# Mutating a minibinder against a Neisseriaceae thioesterase domain-containing protein

The starting design was a 66-residue minibinder that laid its first strand alongside a strand of its target, a thioesterase domain-containing protein from Neisseriaceae. All structures and binding effects described here were computed, and none was measured.

Target sequence: MSSPFILSPELTAEAAKLIPYTAFIGLQCGESNGHPLFALPYKRENIGNIFLPALHGGMLGGFIESCAVLFLYRQAGLAELPKMIDLSLDYLRSGKPETTYARCALTRQGSRIANVAVEAWQSDPAKPIVVARCHFQMPAAQ

Starting binder: MRRLDFSQLKTMRVRGRRVYLTFRSGQRLIAERDPDSRGLIAKFFAYDVDDPGQRYDIQLPAVLGR

Computed backbone of the complex, before any changes:
């Protein structure tokens, strides 16, 4: 059994150019078993914030939104980043100081609105720490 | 008493400029964010739904706000 995360330096660099925040948090783009996958490695450089050993929920929110935006941008071949209408996150389990992975699914794509689902996990993909749903406004001229 | 533990978030709902937060404690906050920000909830003021006079200055962790 193997489904390792395979990093794409090219997609990761593209993400940093499109959304500078992704470079800030260390968001990585790649794949697992041929499917797009995102990773957020835990950064030890935050040792000075030792009273916050669990992942910050706002950072997880930013990670999730970035994943959904990048996924839709690439999946739909858009010329510009789609605009988020809303985002709904449920934090199911506490995040540990470990790498967090996320996968996205396009659950509906209309001409004006797209719906992307995101699941994030750490050690067990069957036990997500966060689940999310995003609605995006599709660019008018595609 | 005014410090928030974002590791104890239960839900987050973002619609336009508004961010609705609930914590495992049952505390509920409403905040605003720049609608053009991408994945960054940097600086915004929030208020407690059940005590609107109680306000919070919310910032992302230092690693994100650099």
């Amino acid at each position: 059994m193997s489904s390792p995360f395979i990093l794409s330096p090219e997609l990761t660099a593209e993400a940093a150019k499109l959304i500078p925040y992704t470079a800030f948090i260390g968001l990585q783009c790649g794949e697992s078993n041929g499917h797009p996958l995102f990773a957020l490695p835990y950064k030890r450089e935050n040792i000075g914030n030792i009273f916050l050993p669990a992942l910050h929920g706002g950072m997880l929110g930013g990670f999730i939104e970035s994943c959904a935006v990048l996924f839709l941008y690439r999946q739909a071949g858009l010329a510009e980043l789609p605009k988020m209408i809303d985002l709904s996150l449920d934090y199911l389990r506490s995040g540990k100081p470990e790498t967090t992975y996320a996968r996205c699914a396009l659950t509906r794509q209309g001409s004006r609105i797209a719906n992307v689902a995101v699941e994030a996990w750490q050690s067990d993909p069957a036990k997500p720490i966060v689940v999310a749903r995003c609605h995006f406004q599709m660019p008018a001229a595609q | 008493m005014r410090r928030l533990d974002f590791s104890q978030l239960k839900t987050m709902r973002v619609r336009g400029r508004r961010v609705y937060l609930t914590f495992r404690s049952g505390q509920r906050l409403i905040a605003e964010r720049d609608p053009d920000s991408r994945g960054l909830i940097a600086k915004f003021f929030a208020y407690d739904v059940d005590d609107p006079g109680q306000r919070y200055d919310i910032q992302l962790p230092a690693v994100l706000g650099r």

Binder Lys10, Met12 and Val14 made backbone hydrogen bonds with target Tyr91, Leu89 and Leu87, respectively. In the preceding loop, binder Phe6, Ser7 and Leu9 rested against target Ala54, His56, Gly57 and Tyr91. Salt bridges joined binder Arg13 to target Asp90 and binder Arg33 to target Glu65.

Each trial mutated the best binder so far, called the parent.

## Trial 1: phenylalanine 6 to threonine, methionine 12 to tyrosine, proline 61 to histidine

Binder Phe6 lay against target His56 and Met12 against target Tyr91, while Pro61 grazed target His56. Together, the three mutations seemed unfavorable to predicted binding.

Tyr12 added packing against target Leu87 and Leu89, and His61 hydrogen-bonded to target Tyr21. However, Thr6 lost target His56, the binder shifted, and its Arg33 salt bridge broke. No single mutation could be blamed.

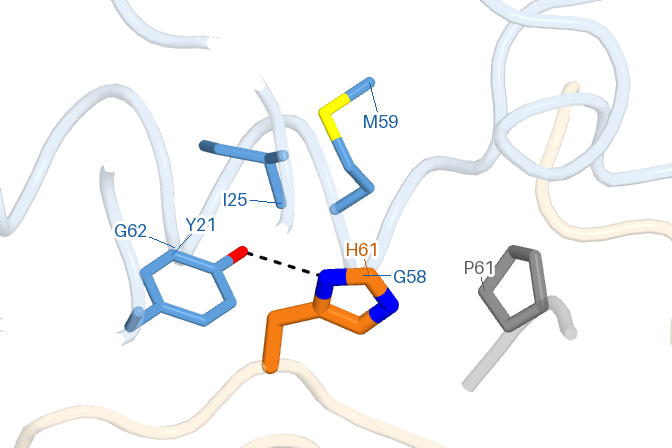
Proline 61 to histidine near target Tyr21, Gly58 and Met59, with the old binder overlaid on the new pose (old side chain gray, new orange, target residues blue). In every panel, a dashed line is a polar contact in that particular model; the description keeps to bonds found in a majority of the models.

## Trial 2: leucine 9 to histidine

Binder Leu9, in a loop, touched target Gly57 and Tyr91. The histidine variant outperformed the parent in predicted binding and was carried forward.

His9 kept both contacts. The pose shifted, bringing binder Leu40 against target Pro20 but costing two hydrogen bonds to the target backbone and the binder's Arg13 salt bridge. The contacts did not clearly explain the gain.

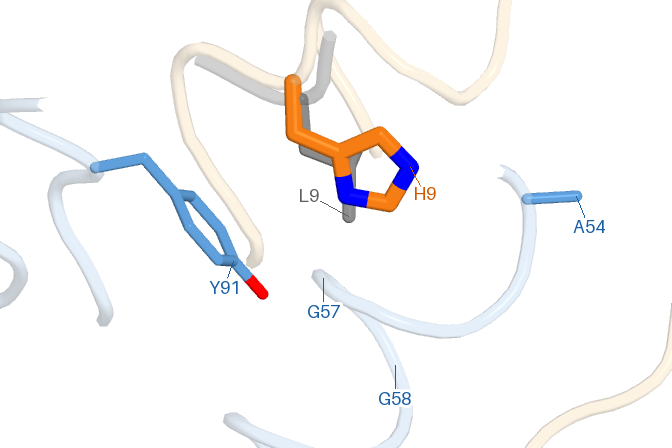
Leucine 9 to histidine beside target Gly57 and Tyr91.

## Trial 3: leucine 40 to isoleucine

Binder loop residue Leu40 rested on Pro20, Tyr21 and Phe24 of a target helix. With isoleucine, modelled target engagement fell below the parent's.

Ile40 touched target Ile19, Tyr21 and Glu65 in a shifted pose, and binder Val63 and Leu64 lost packing. Branching nearer the backbone may have fitted this helix less well.

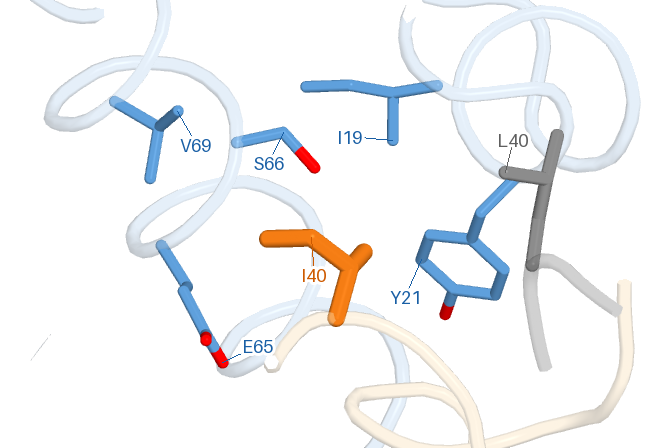
Leucine 40 to isoleucine near target Ile19, Tyr21 and Glu65, with the old binder overlaid on the new pose.

## Trial 4: valine 14 to aspartate

Binder Val14, on the pairing strand, contacted target Met84 and Leu87. Aspartate there appeared unfavorable to computed binding.

Asp14 kept those contacts and the backbone bond, but sat near target Glu65. Charge repulsion and the cost of placing a carboxylate among hydrophobic groups probably explained the decline.

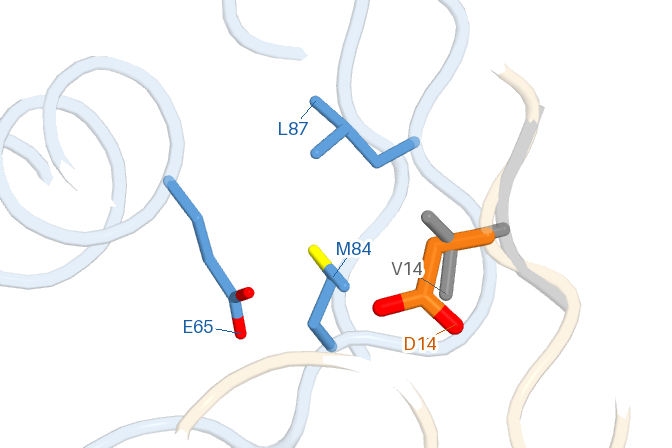
Valine 14 to aspartate with target Glu65, Met84 and Leu87.

## Trial 5: proline 61 to leucine

Pro61, on the binder's fifth strand, nestled against target Tyr21, Gly58 and Gly62. The leucine variant's predicted binding fell far short of the parent's.

Leu61 touched target Tyr21 and Met59 but neither glycine, and binder Val63 and Leu64 lost packing. Glycines let a partner approach a helix closely, which likely suited the compact proline ring.

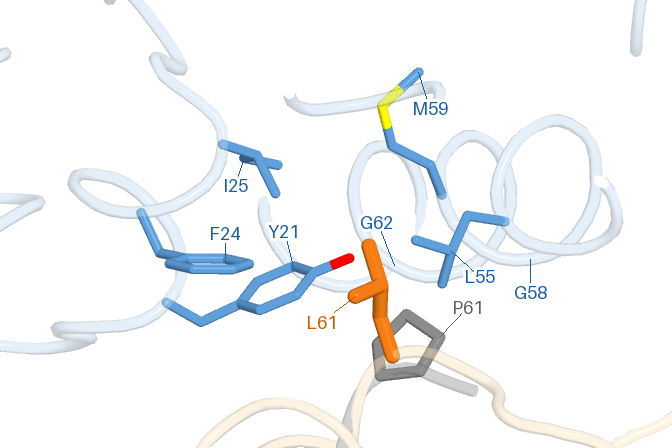
Proline 61 to leucine among target Tyr21, Gly58, Met59 and Gly62.

## Trial 6: histidine 9 to leucine, valine 63 to glutamate, glycine 65 to alanine

Binder His9 touched target Gly57 and Tyr91, Val63 touched target Tyr21, and Gly65 had no stable partner. The combination reduced predicted engagement.

Leu9 kept the same neighbors, and the polar bonds lost in trial 2 returned. But Glu63 made no lasting contact, and binder Leu40 and Ile41 left target Phe24. Lost hydrophobic packing may have outweighed the recovered bonds.

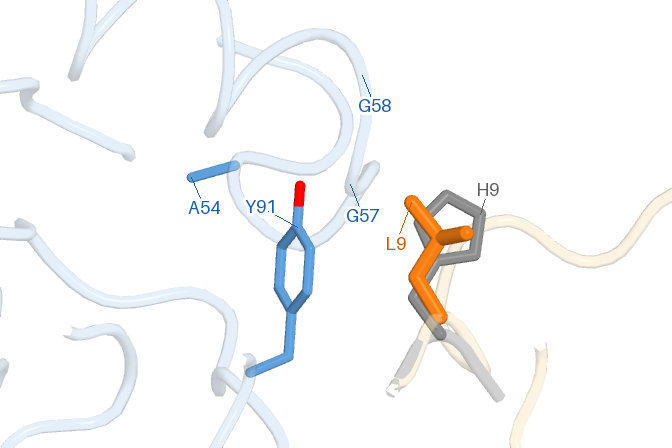
Histidine 9 to leucine beside target Gly57 and Tyr91.

## Trial 7: methionine 12 to tyrosine

Binder Met12 paired with the backbone of target Leu89 and leaned on target Tyr91. Placed alone in the parent, tyrosine seemed highly unfavorable to predicted binding.

The variant could not be positioned reliably, so its contacts were unknown. A rigid ring may be harder to accommodate than flexible methionine, although tyrosine had found room in the shifted pose of trial 1.

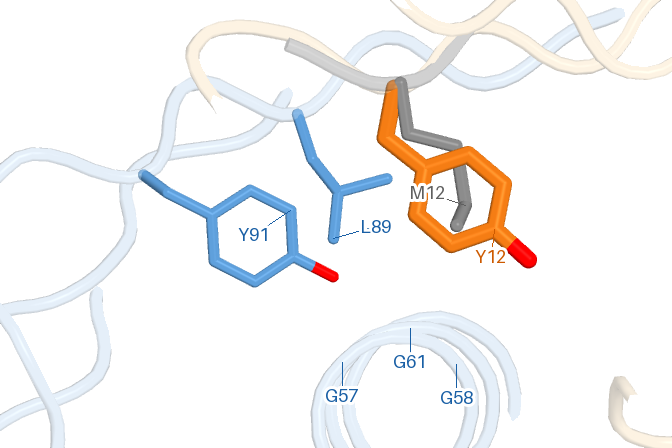
Methionine 12 to tyrosine with target Gly57, Leu89 and Tyr91.

## Trial 8: lysine 10 to serine

Binder Lys10 shared a backbone hydrogen bond with target Tyr91. The serine variant underperformed the parent by a wide margin in modelled binding.

Ser10 kept the bond and added packing there. In the altered pose, binder His9 traded its packing against target Gly57 and Tyr91 for a backbone bond to the latter. Lysine may have helped indirectly, by keeping the adjoining loop in position.

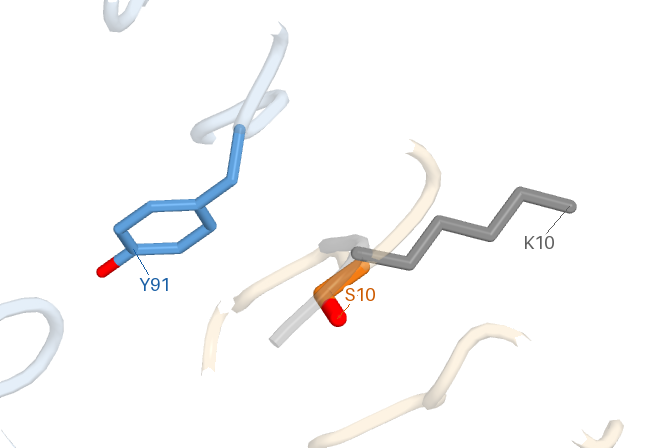
Lysine 10 to serine beside target Tyr91.

## Trial 9: isoleucine 41 to glycine

Ile41, on the binder's fourth strand, lay against target Phe24 and Phe51. With glycine, computed engagement dropped sharply.

Gly41 held no stable contact, and binder Leu64 lost target Gly61. Removing the side chain probably uncovered the aromatic patch and may have loosened the strand.

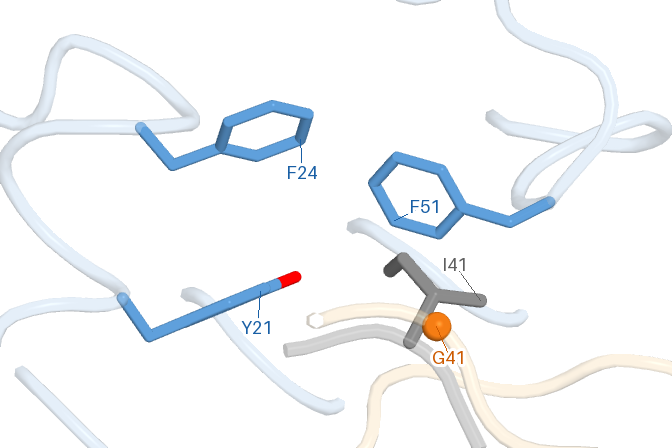
Isoleucine 41 to glycine facing target Tyr21, Phe24 and Phe51.

## Trial 10: proline 61 to histidine

Binder Pro61 sat against target Tyr21, Gly58 and Gly62. On its own, histidine appeared strongly unfavorable to predicted binding.

His61 hydrogen-bonded to target Tyr21 but, like leucine, gained target Met59 and lost target Gly62. The binder shifted, its Val14, Leu40 and Leu64 each lost packing, and its Arg13 approached the like-charged target Arg133. Again, a larger residue seemed to spoil a close fit.

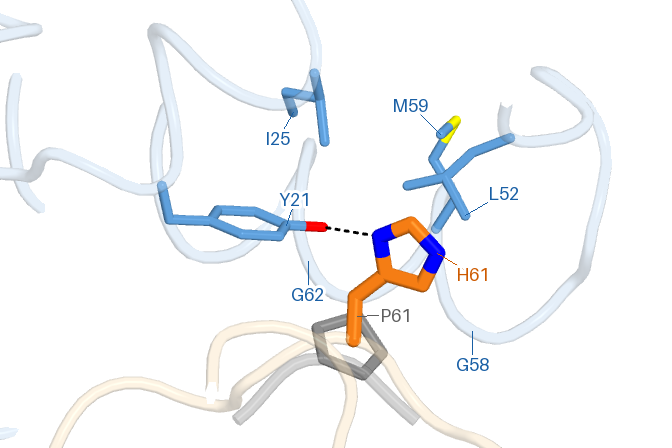
Proline 61 to histidine among target Tyr21, Gly58, Met59 and Gly62.

## Trial 11: histidine 9 to leucine, glutamine 59 to leucine, glycine 65 to alanine

Binder His9 contacted target Gly57 and Tyr91, fifth-strand Gln59 brushed target Ile50 and Leu55, and Gly65 had no regular contact. The variant's predicted binding surpassed the parent's, and all three mutations were carried forward.

Leu59 settled against target Ile50, Leu9 kept its neighbors, and Ala65 stayed off the interface. The polar bonds of binder Phe6 and Arg13 returned. Trial 6 had shared two of these mutations, so the difference likely came from gaining hydrophobic Leu59, retaining Val63, or both.

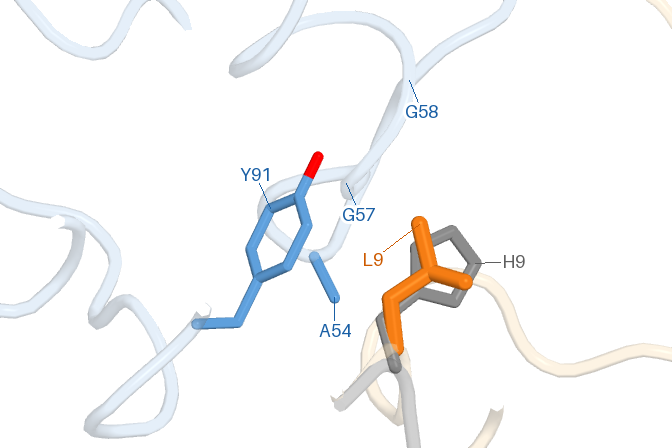
Histidine 9 to leucine with target Ala54, Gly57, Gly58 and Tyr91.

## Trial 12: leucine 64 to arginine

Binder loop residue Leu64 covered target Gly61 and Gly62. Arginine greatly reduced modelled engagement relative to the new parent.

Arg64 found no stable partner. The shifted binder regained its Arg33 salt bridge, but its Leu40 and Ile41 left target Phe24. A long, charged side chain was probably ill suited to the flat glycine surface.

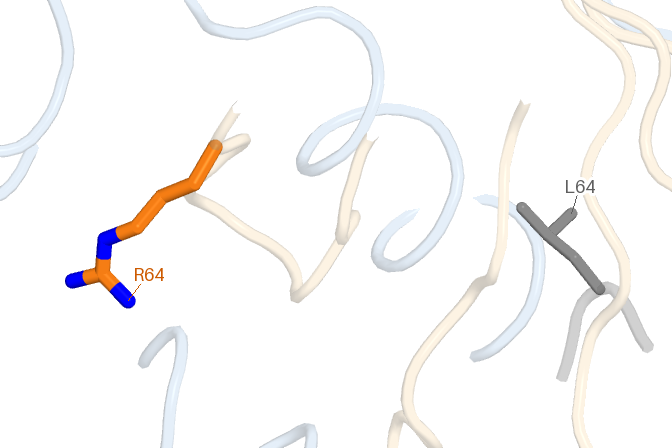
Leucine 64 to arginine, with the old binder overlaid on the new pose and no target residue near enough to draw.

## Trial 13: valine 14 to isoleucine

Binder Val14 touched target Met84 and Leu87. Isoleucine seemed inconsequential for predicted binding and was not kept.

Ile14 preserved the same packing and backbone bond, suggesting that the site tolerated a slightly larger hydrophobic group.

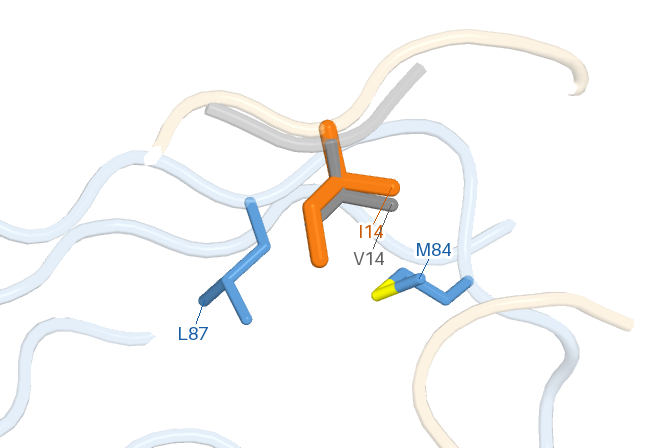
Valine 14 to isoleucine beside target Met84 and Leu87.

## Trial 14: arginine 24 to tyrosine

Binder Arg24 reached from a loop to hydrogen-bond with the backbone of target Tyr91. The tyrosine variant's computed binding paralleled the parent's, and arginine stayed.

Tyr24 also bonded to that backbone, so either side chain could apparently fill the role.

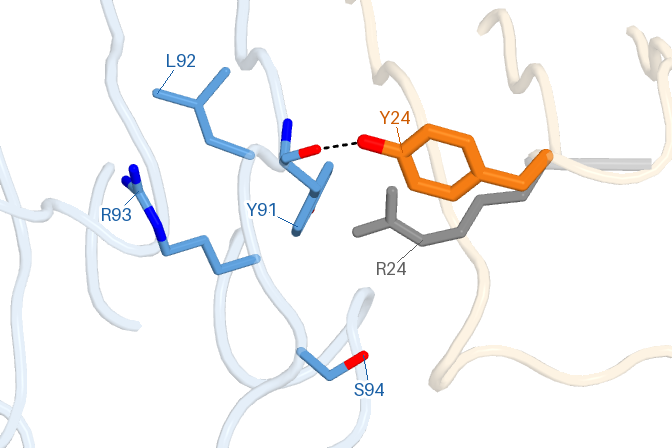
Arginine 24 to tyrosine near target Tyr91, Leu92 and Arg93.

## Trial 15: phenylalanine 45 to tyrosine, leucine 59 to glutamine, alanine 65 to glycine

Binder Leu59 rested on target Ile50, while Phe45 and Ala65 had no lasting target contact. Predicted engagement was much reduced by the three mutations.

Gln59 only grazed target Ile50, Tyr45 and Gly65 stayed off the interface, and binder Met12, Arg13 and Ile41 each lost a contact. This fitted a role for Leu59, although the other mutations could have acted through the binder's fold.

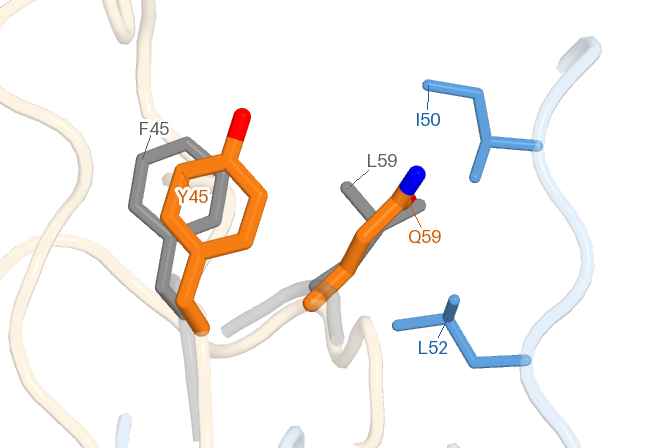
Leucine 59 to glutamine and phenylalanine 45 to tyrosine, with target Ile50 and Leu52.

## Trial 16: phenylalanine 6 to leucine, leucine 40 to tryptophan, valine 63 to threonine

Binder Phe6 engaged target His56 and Gly57, Leu40 covered target Pro20, Tyr21 and Phe24, and Val63 touched target Tyr21. The set appeared unfavorable to modelled binding.

Trp40 and Thr63 kept their partners, and Thr63 added a hydrogen bond to target Glu65, but Leu6 merely brushed target Gly57. A loosened loop was one possible cause, though no mutation was isolated.

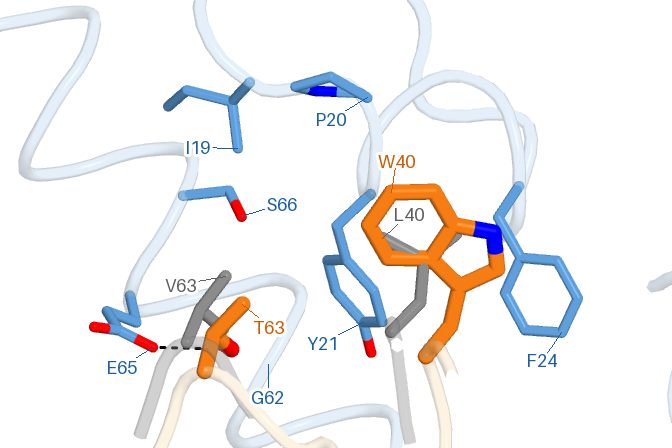
Leucine 40 to tryptophan and valine 63 to threonine near target Pro20, Tyr21, Phe24 and Glu65.

## Trial 17: methionine 12 to tryptophan, isoleucine 41 to phenylalanine, leucine 64 to valine

Binder Met12 contacted target Leu89 and Tyr91; Ile41 met target Tyr21, Phe24, Ile50 and Phe51; and Leu64 covered target Gly61 and Gly62. The variant's predicted binding lagged far behind the parent's.

Trp12 reached more target residues and Phe41 kept the same partners, but Val64 only skimmed target Glu65. Binder Leu40 and Val63 both left target Tyr21. Crowding by the rings, the shorter reach of valine, or both may have contributed.

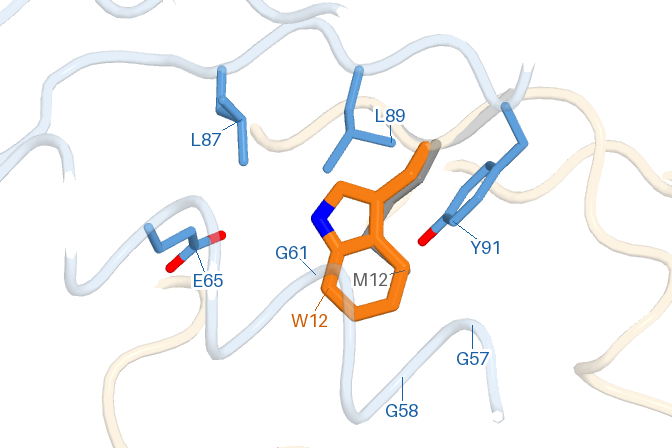
Methionine 12 to tryptophan among target Gly58, Gly61, Leu87, Leu89 and Tyr91.

## The final design and what the target wants

The best design came from trial 11, with predicted binding far better than the start and a confidently modelled interface. Because position 9 had returned to leucine, its only net mutations were glutamine 59 to leucine and glycine 65 to alanine.

Final binder: MRRLDFSQLKTMRVRGRRVYLTFRSGQRLIAERDPDSRGLIAKFFAYDVDDPGQRYDILLPAVLAR

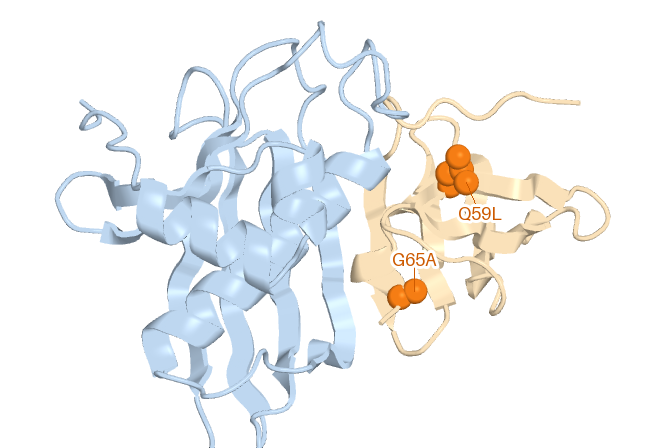
The whole final complex, with the target pale blue, the binder pale orange and side chains that differ from the start as orange spheres.

The predictions favored a binder strand paired with target Leu87 to Tyr91, carrying lysine at 10, flexible methionine at 12 and valine or isoleucine at 14. Around it, binder Phe6 and Leu9 covered the region of target Gly57, Arg13 met target Asp90, and either arginine or tyrosine served at 24.

They also favored a closely fitted hydrophobic surface. Binder Leu40, Ile41 and Val63 gathered around target Tyr21 and its aromatic neighbors, compact Pro61 and nonpolar Leu64 covered the target's helical glycines, and Leu59, carried forward together with Ala65, rested on target Ile50.

The predictions disfavored aspartate at binder position 14, arginine at 64, larger residues at 61, tyrosine at 12, serine at 10, isoleucine at 40 and loss of the side chain at 41. A new hydrogen bond or salt bridge generally did not make up for disturbed packing.